User: The face of RadC I want to cover poses a mixed problem. Greasy leucine, valine and methionine side chains sit among arginines and lysines, with a glutamate and an asparagine at the edges. A small binder has to bury the grease without leaving those charges unanswered. Here are the two chains.
Target, bacterial DNA repair protein RadC: MSKKNPYKLDQVAIRMVKERPLISDEPVNSPEKVVKLVHELLKDYDREVFAVINFQTNLQPINMNIVSVGALNASMVHPREMLKSIVLSNAAAVMMVHNHPSGQVQPSAEDISVTAKMSQLMKLMEVSLLDHIILGPGEQYYSFHESDIKALNGEIPVKKDRGWER
Starting binder, 85 residues: SPDRLTEEQVRELVEEGAEILQKLGADVLIERRLPGGHRVLLGIDEKKNRITAVLFERKPDSDDPNDYDISVYFLDLDTGKLTKQ

Expert: One caution first: both the structures and the verdicts are computed, each verdict resting on a structure prediction model's view of the interface and not on a laboratory measurement. In the starting model, binder Leu29 sits among target Ile14, Lys84, Val87 and Leu88, and its backbone hydrogen-bonds to Ile14's. Binder Phe56 covers target His78, Arg80 and Leu83. Salt bridges join binder Glu31 to target Lys84 and binder Arg50 to target Glu126.

User: The first trial puts aspartate in place of Gly36 and asparagine in place of Asp45. Gly36, in a loop, has no steady target contact; Asp45, on the second strand, packs against target Asn90. Could you give me your verdict: a help, a hindrance, or neither for binding?

Expert: A help, by prediction, and both mutations pass into the parent sequence. Asp36 still touches nothing steadily, and Asn45 still packs against Asn90. The contacts don't explain the gain, and the two mutations are not separated.

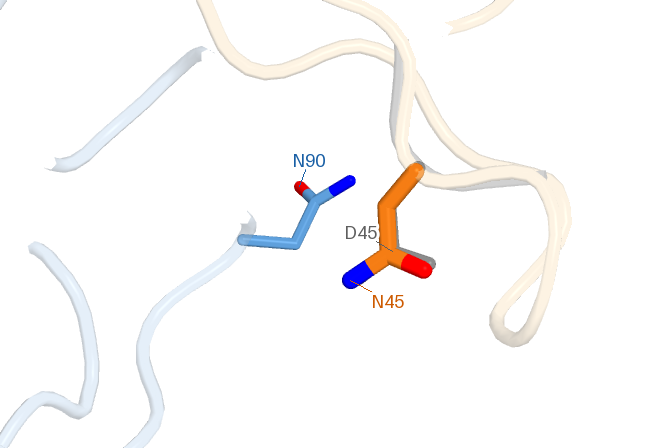
Asparagine in place of binder Asp45 beside target Asn90, with the old side chain gray, the new one orange and the target blue. Dashes in these pictures mark polar contacts in a single prediction; some don't hold up in repeat predictions, and the text doesn't count them.

User: Next comes asparagine in place of Leu29, together with valine in place of Ile70, a fourth-strand residue that packs on target Leu121. Leu29 has the greasy surroundings you described. Does this leave the binder binding better or worse than the parent sequence?

Expert: Worse, and by a wide margin, in the model's estimate. The prediction no longer settles on a trustworthy placement, so no new contacts can be read. A likely reason is that asparagine is too polar for the greasy spot Leu29 fills, though Val70 may contribute.

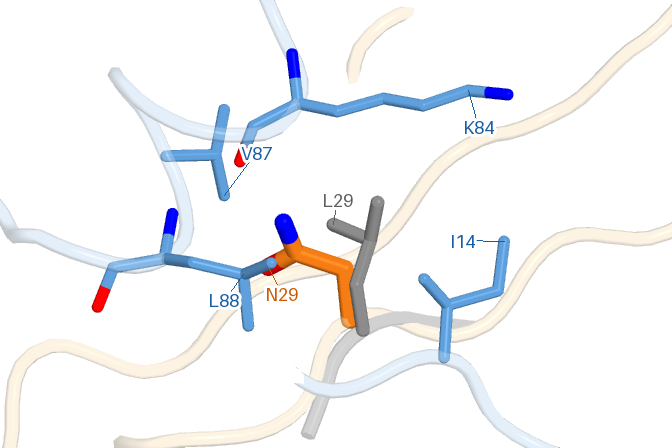
Asparagine in place of binder Leu29, laid onto the earlier pose near target Ile14, Lys84, Val87 and Leu88.

User: Now histidine in place of Asn45, which packs on target Asn90, and phenylalanine in place of Gln85, which packs on target Leu124 near the binder's end. Does this variant bind more or less avidly than the parent sequence?

Expert: Far less avidly, as predicted. The binding pose dissolves into uncertainty, which leaves no contacts to compare. Nothing in the old contacts says which mutation does the damage, or why.

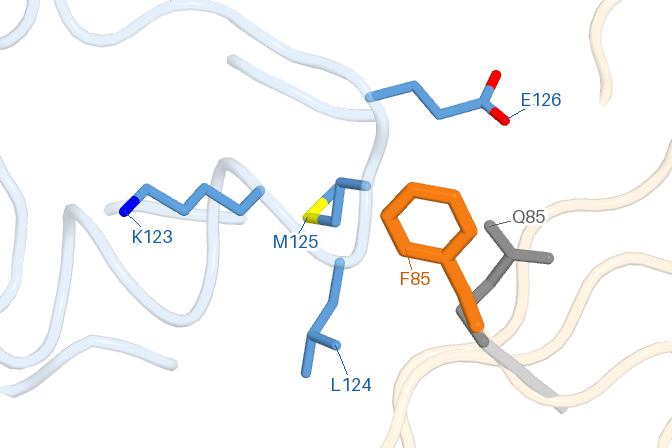
Phenylalanine in place of binder Gln85, laid onto the earlier pose near target Lys123, Leu124, Met125 and Glu126.

User: Take proline in place of Arg39 and leucine in place of Phe56. Arg39 lies along target Arg80 despite their matching charges, and Phe56 covers His78, Arg80 and Leu83. Could this pair give the binder a tighter hold?

Expert: No, a much looser hold is predicted, with no reliable pose. Leucine is still greasy but smaller than phenylalanine and not aromatic, so it probably covers less of that patch. Proline, a poor fit within a strand, could be equally to blame.

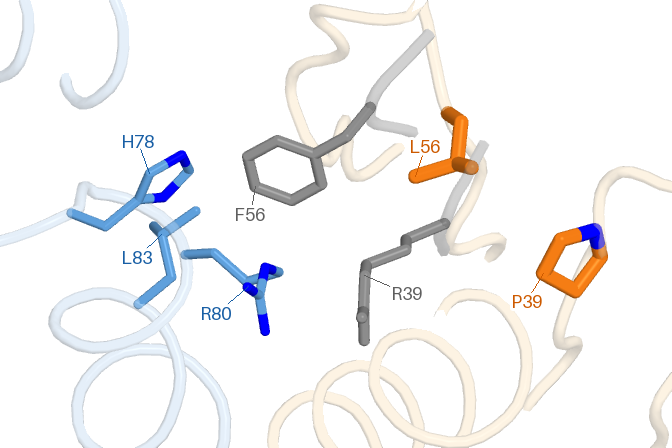
Proline in place of binder Arg39 and leucine in place of binder Phe56, laid onto the earlier pose near target His78, Arg80 and Leu83.

User: Phe56 again, this time with valine in its place, plus asparagine in place of Leu41. Leu41 is on the second strand and packs on target Arg80 and Lys84. A help, a hindrance, or neither?

Expert: A severe hindrance, by prediction; again the model cannot place the binder with confidence. Both mutations remove greasy surface, which probably weakens the cover over this patch. Their shares can't be told apart.

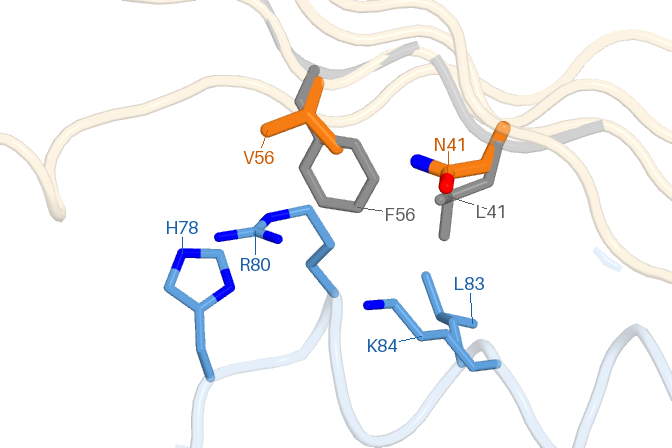
Valine in place of binder Phe56 and asparagine in place of binder Leu41, laid onto the earlier pose near target His78, Arg80, Leu83 and Lys84.

User: What about arginine in place of Leu29, with lysine in place of Leu24? Leu24 is on the first helix and has no steady target contact. Better or worse than the parent sequence?

Expert: Much worse, the model expects, and the interface can't be read. Arg29 would bring a positive charge to a greasy spot that also holds target Lys84, a plausible reason for the failure. Lys24 came along too, so the case is not clean.

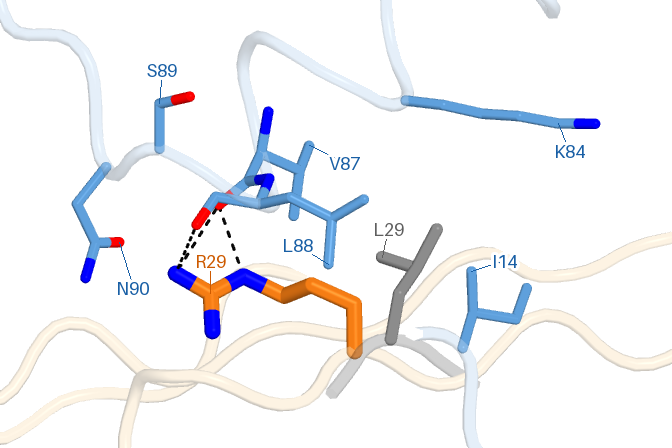
Arginine in place of binder Leu29 near target Ile14, Lys84, Val87 and Leu88.

User: Now leucine in place of Ile44 and aspartate in place of Tyr68. Ile44 gives target Asn90 a hydrogen bond through its backbone, while Tyr68, in a loop, packs on target His78. More avidly or less?

Expert: More avidly, by prediction, and both mutations are carried forward. Leu44 keeps the backbone bond. Asp68 leaves His78 and makes only a slight contact with target Lys117, while Phe56 also loses its contact with His78. Perhaps a negative charge suits this positively charged neighborhood, but the pair was tested together.

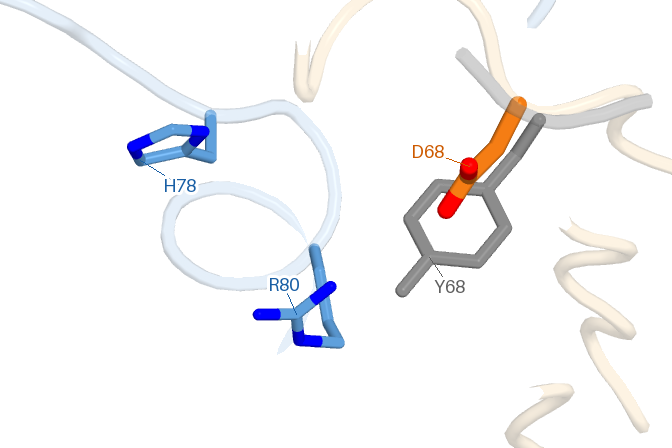
Aspartate in place of binder Tyr68 near target His78 and Arg80.

User: Suppose tyrosine returns in place of Asp68, and phenylalanine takes the place of Arg39, which still lies against target Arg80. Could that tighten the hold?

Expert: No, the predicted hold is far looser, and the pose is lost. Tyr68 gives up the negative charge, but earlier parent sequences carried it and still gave a readable interface. That points some suspicion at Phe39 without proving its part.

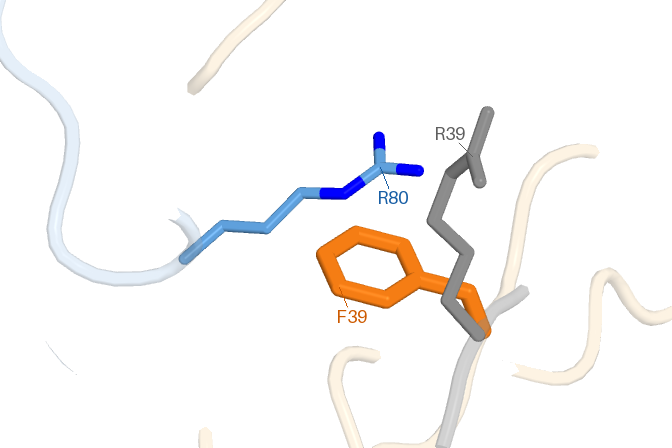
Phenylalanine in place of binder Arg39 near target Arg80.

User: The next trial targets two charged residues: tyrosine in place of Glu31 and phenylalanine in place of Arg50. Glu31 now packs on target Ile14 and forms salt bridges with Arg80 and Lys84; Arg50 pairs with target Glu126. Your verdict?

Expert: A hindrance, and a large one in the prediction, with no dependable pose left. Neither aromatic side chain can form a salt bridge, so opposite charges on the target probably go unanswered.

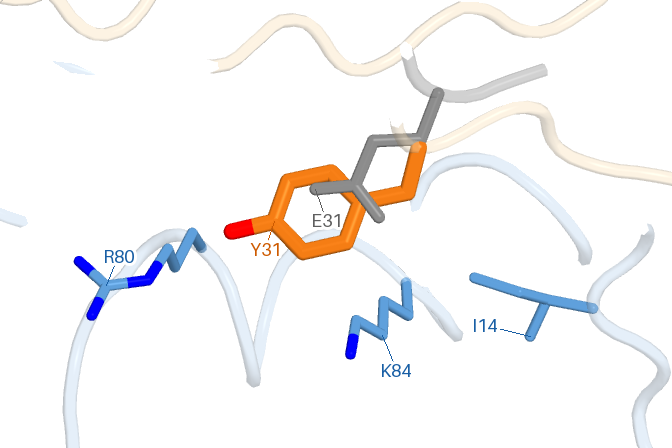
Tyrosine in place of binder Glu31 near target Ile14, Arg80 and Lys84.

User: Back to Arg39, now with glutamine in its place, alongside aspartate in place of Leu24, which only grazes target Ala13. Is the binder better or worse for it?

Expert: Better, according to the model, and both mutations join the parent sequence. Gln39 hydrogen-bonds to target Arg80, which also gains a salt bridge from Asp68 and a hydrogen bond from Pro65's backbone. Asp24 has no steady contact, and Leu41 stops packing on Lys84. Removing a like charge beside Arg80 probably helps, though Asp24's share is unknown.

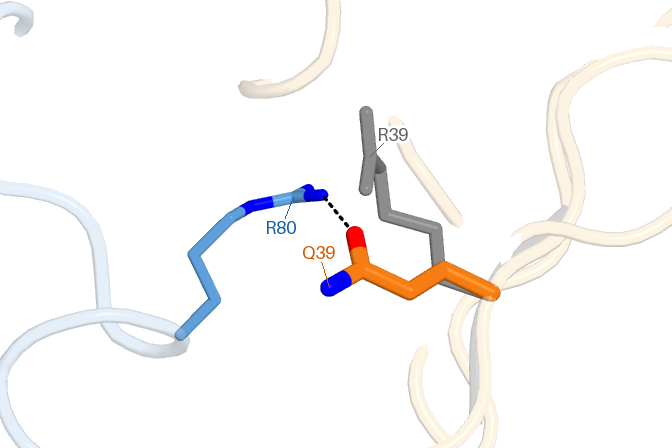
Glutamine in place of binder Arg39 near target Arg80.

User: Then isoleucine in place of Pro65, whose backbone bonds to target Arg80, and tyrosine in place of Phe74, which packs on target Met125 and Glu126 from the fourth strand. More or less avid?

Expert: Less avid, by prediction. Ile65 keeps the backbone bond. Tyr74 gains a side-chain hydrogen bond to Met125's backbone but no longer packs on Glu126. Gln85 gains a bond to Glu126, while Arg32 stops packing on target Gln11. The mixed contacts don't settle the reason.

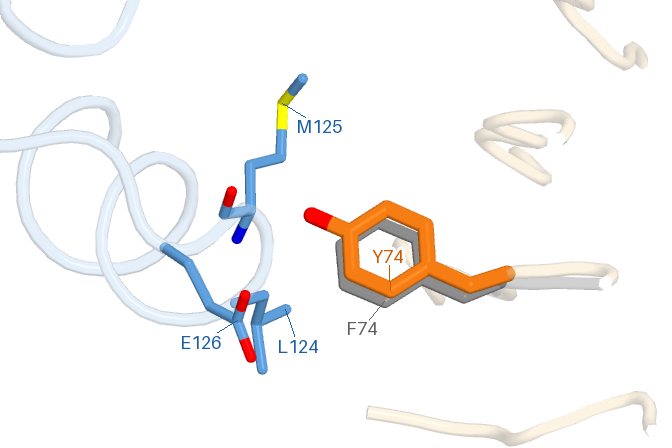
Tyrosine in place of binder Phe74 near target Leu124, Met125 and Glu126.

User: Try tryptophan in place of Glu31 and asparagine in place of Arg50. Glu31 packs on target Ile14 and pairs with Lys84; Arg50 still pairs with Glu126. A tighter hold?

Expert: No, a looser one is predicted. Trp31 still packs on Ile14 but loses the salt bridge, and Asn50 has no steady contact. Arg80 loses its bonds to Gln39, Pro65 and Asp68, though Gln85 gains one to Glu126. Losing charge pairs is the likely cost, shared between the two mutations.

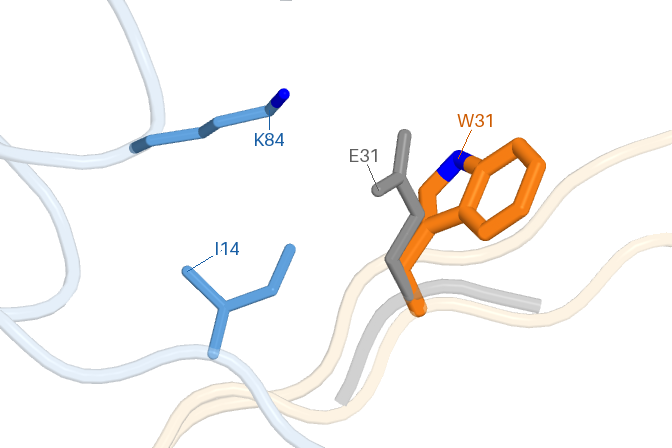
Tryptophan in place of binder Glu31 near target Ile14 and Lys84.

User: On the first strand, lysine in place of Ile30 and serine in place of Arg32. Ile30 lightly touches target Ala13, and Arg32 both packs on and hydrogen-bonds to target Gln11. Help, hindrance, or neither?

Expert: A hindrance, and a heavy one by prediction, with the binder's placement no longer credible. Serine is much smaller than arginine and probably can't cover Gln11 as well, but Lys30 may matter as much.

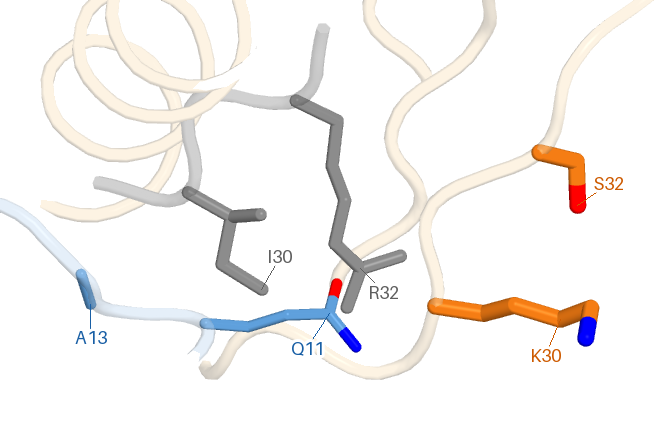
Lysine in place of binder Ile30 and serine in place of binder Arg32, laid onto the earlier pose near target Gln11 and Ala13.

User: Two loop mutations now: aspartate in place of Ser62, which has no steady contact, and aspartate in place of Asn66, which packs on and hydrogen-bonds to target His78. Better or worse?

Expert: Worse, the model predicts. Asp66 keeps both contacts with His78, and Asp62 touches nothing steadily. The losses lie elsewhere: Asp27's salt bridge with target Arg15 and Arg32's contacts with Gln11. Why these mutations would disturb them is unclear.

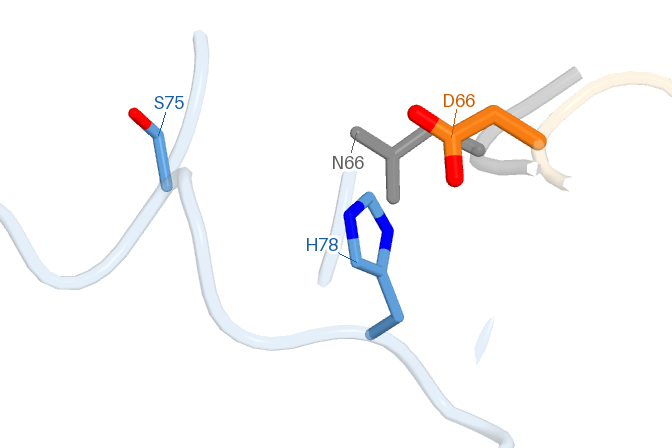
Aspartate in place of binder Asn66 near target Ser75 and His78.

User: Consider methionine in place of Leu41, which lightly touches target Arg80, Leu83 and Lys84, with alanine in place of Leu44, whose backbone bonds to Asn90. More avid, or less?

Expert: About equally avid, by prediction, so the parent sequence stays as it is. Met41 packs on Leu83 and Lys84, and Ala44 keeps the backbone bond. The likely reason is that methionine is also greasy, while position 44 makes its contact without its side chain.

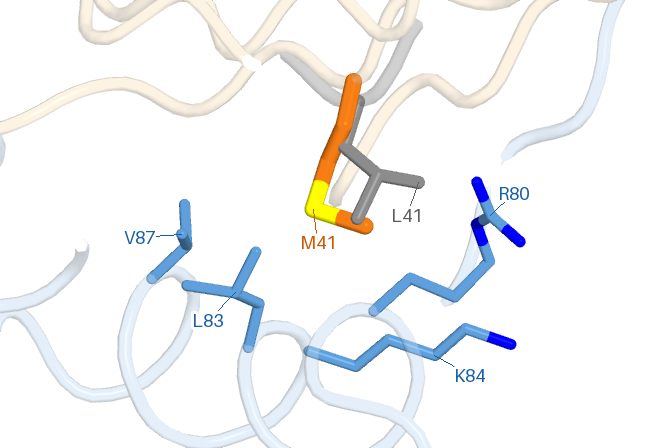
Methionine in place of binder Leu41 near target Arg80, Leu83, Lys84 and Val87.

User: Finally, isoleucine in place of Leu44, and tyrosine once more in place of Phe74, which packs on Met125 and Glu126. Could this pair improve the grip?

Expert: No, the predicted grip is looser. Ile44 keeps its backbone bond to Asn90. Tyr74 again bonds to Met125's backbone and loses its packing on Glu126. Gln85 trades its bond to Leu124's backbone for one to Glu126, and Asp27 loses Arg15. Tyrosine's added polarity may suit this spot poorly, but it was never tested alone.

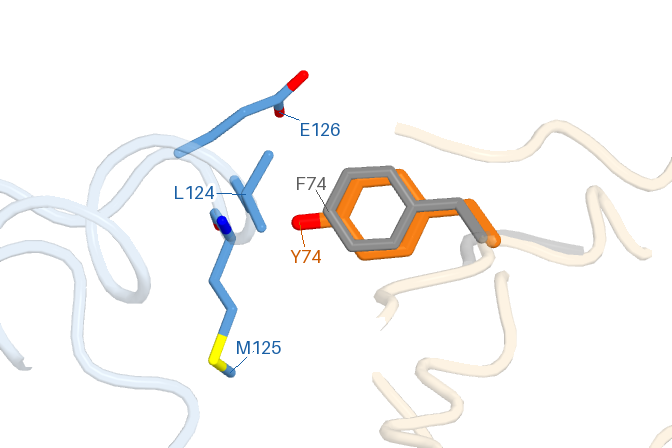
Tyrosine in place of binder Phe74, paired with isoleucine in place of Leu44, near target Leu124, Met125 and Glu126.

User: So which sequence stands as the best?

Expert: The parent sequence that entered that last trial. It carries Asp24, Asp36, Gln39, Leu44, Asn45 and Asp68, and is predicted to bind far better than the start, through a confidently modelled interface.
Best design: SPDRLTEEQVRELVEEGAEILQKDGADVLIERRLPDGHQVLLGLNEKKNRITAVLFERKPDSDDPNDDDISVYFLDLDTGKLTKQ

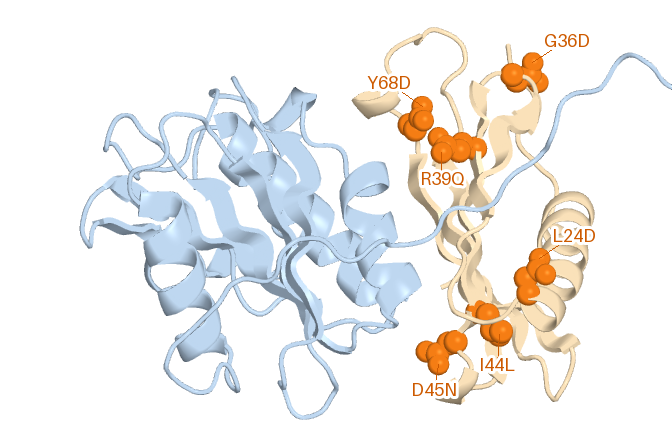
The whole complex, with RadC pale blue, the binder pale orange and the side chains that differ from the start shown as orange spheres.

User: What, then, does this target want from a binder?

Expert: The predictions favor grease at the center and matched charge around it. Position 29 wants leucine among Ile14, Val87 and Leu88; both trials with a polar or charged residue there collapse. Position 56 favors phenylalanine over Arg80 and Leu83, since the trials with smaller leucine or valine fail. Position 41 seems to accept leucine or methionine, while its one trial with asparagine fails. Phenylalanine looks safer than tyrosine at 74.

Around that center, keep Glu31 for Lys84 and Arg50 for Glu126; the trials that remove both charges together do badly. Facing Arg80, favor glutamine at 39 and aspartate at 68, and avoid placing another positive charge there. Arg32 appears useful against Gln11. Position 44 works through its backbone, so its side chain seems less critical. Because every trial paired two mutations, these are leanings, not isolated effects, and whether any of these designs truly binds remains unknown.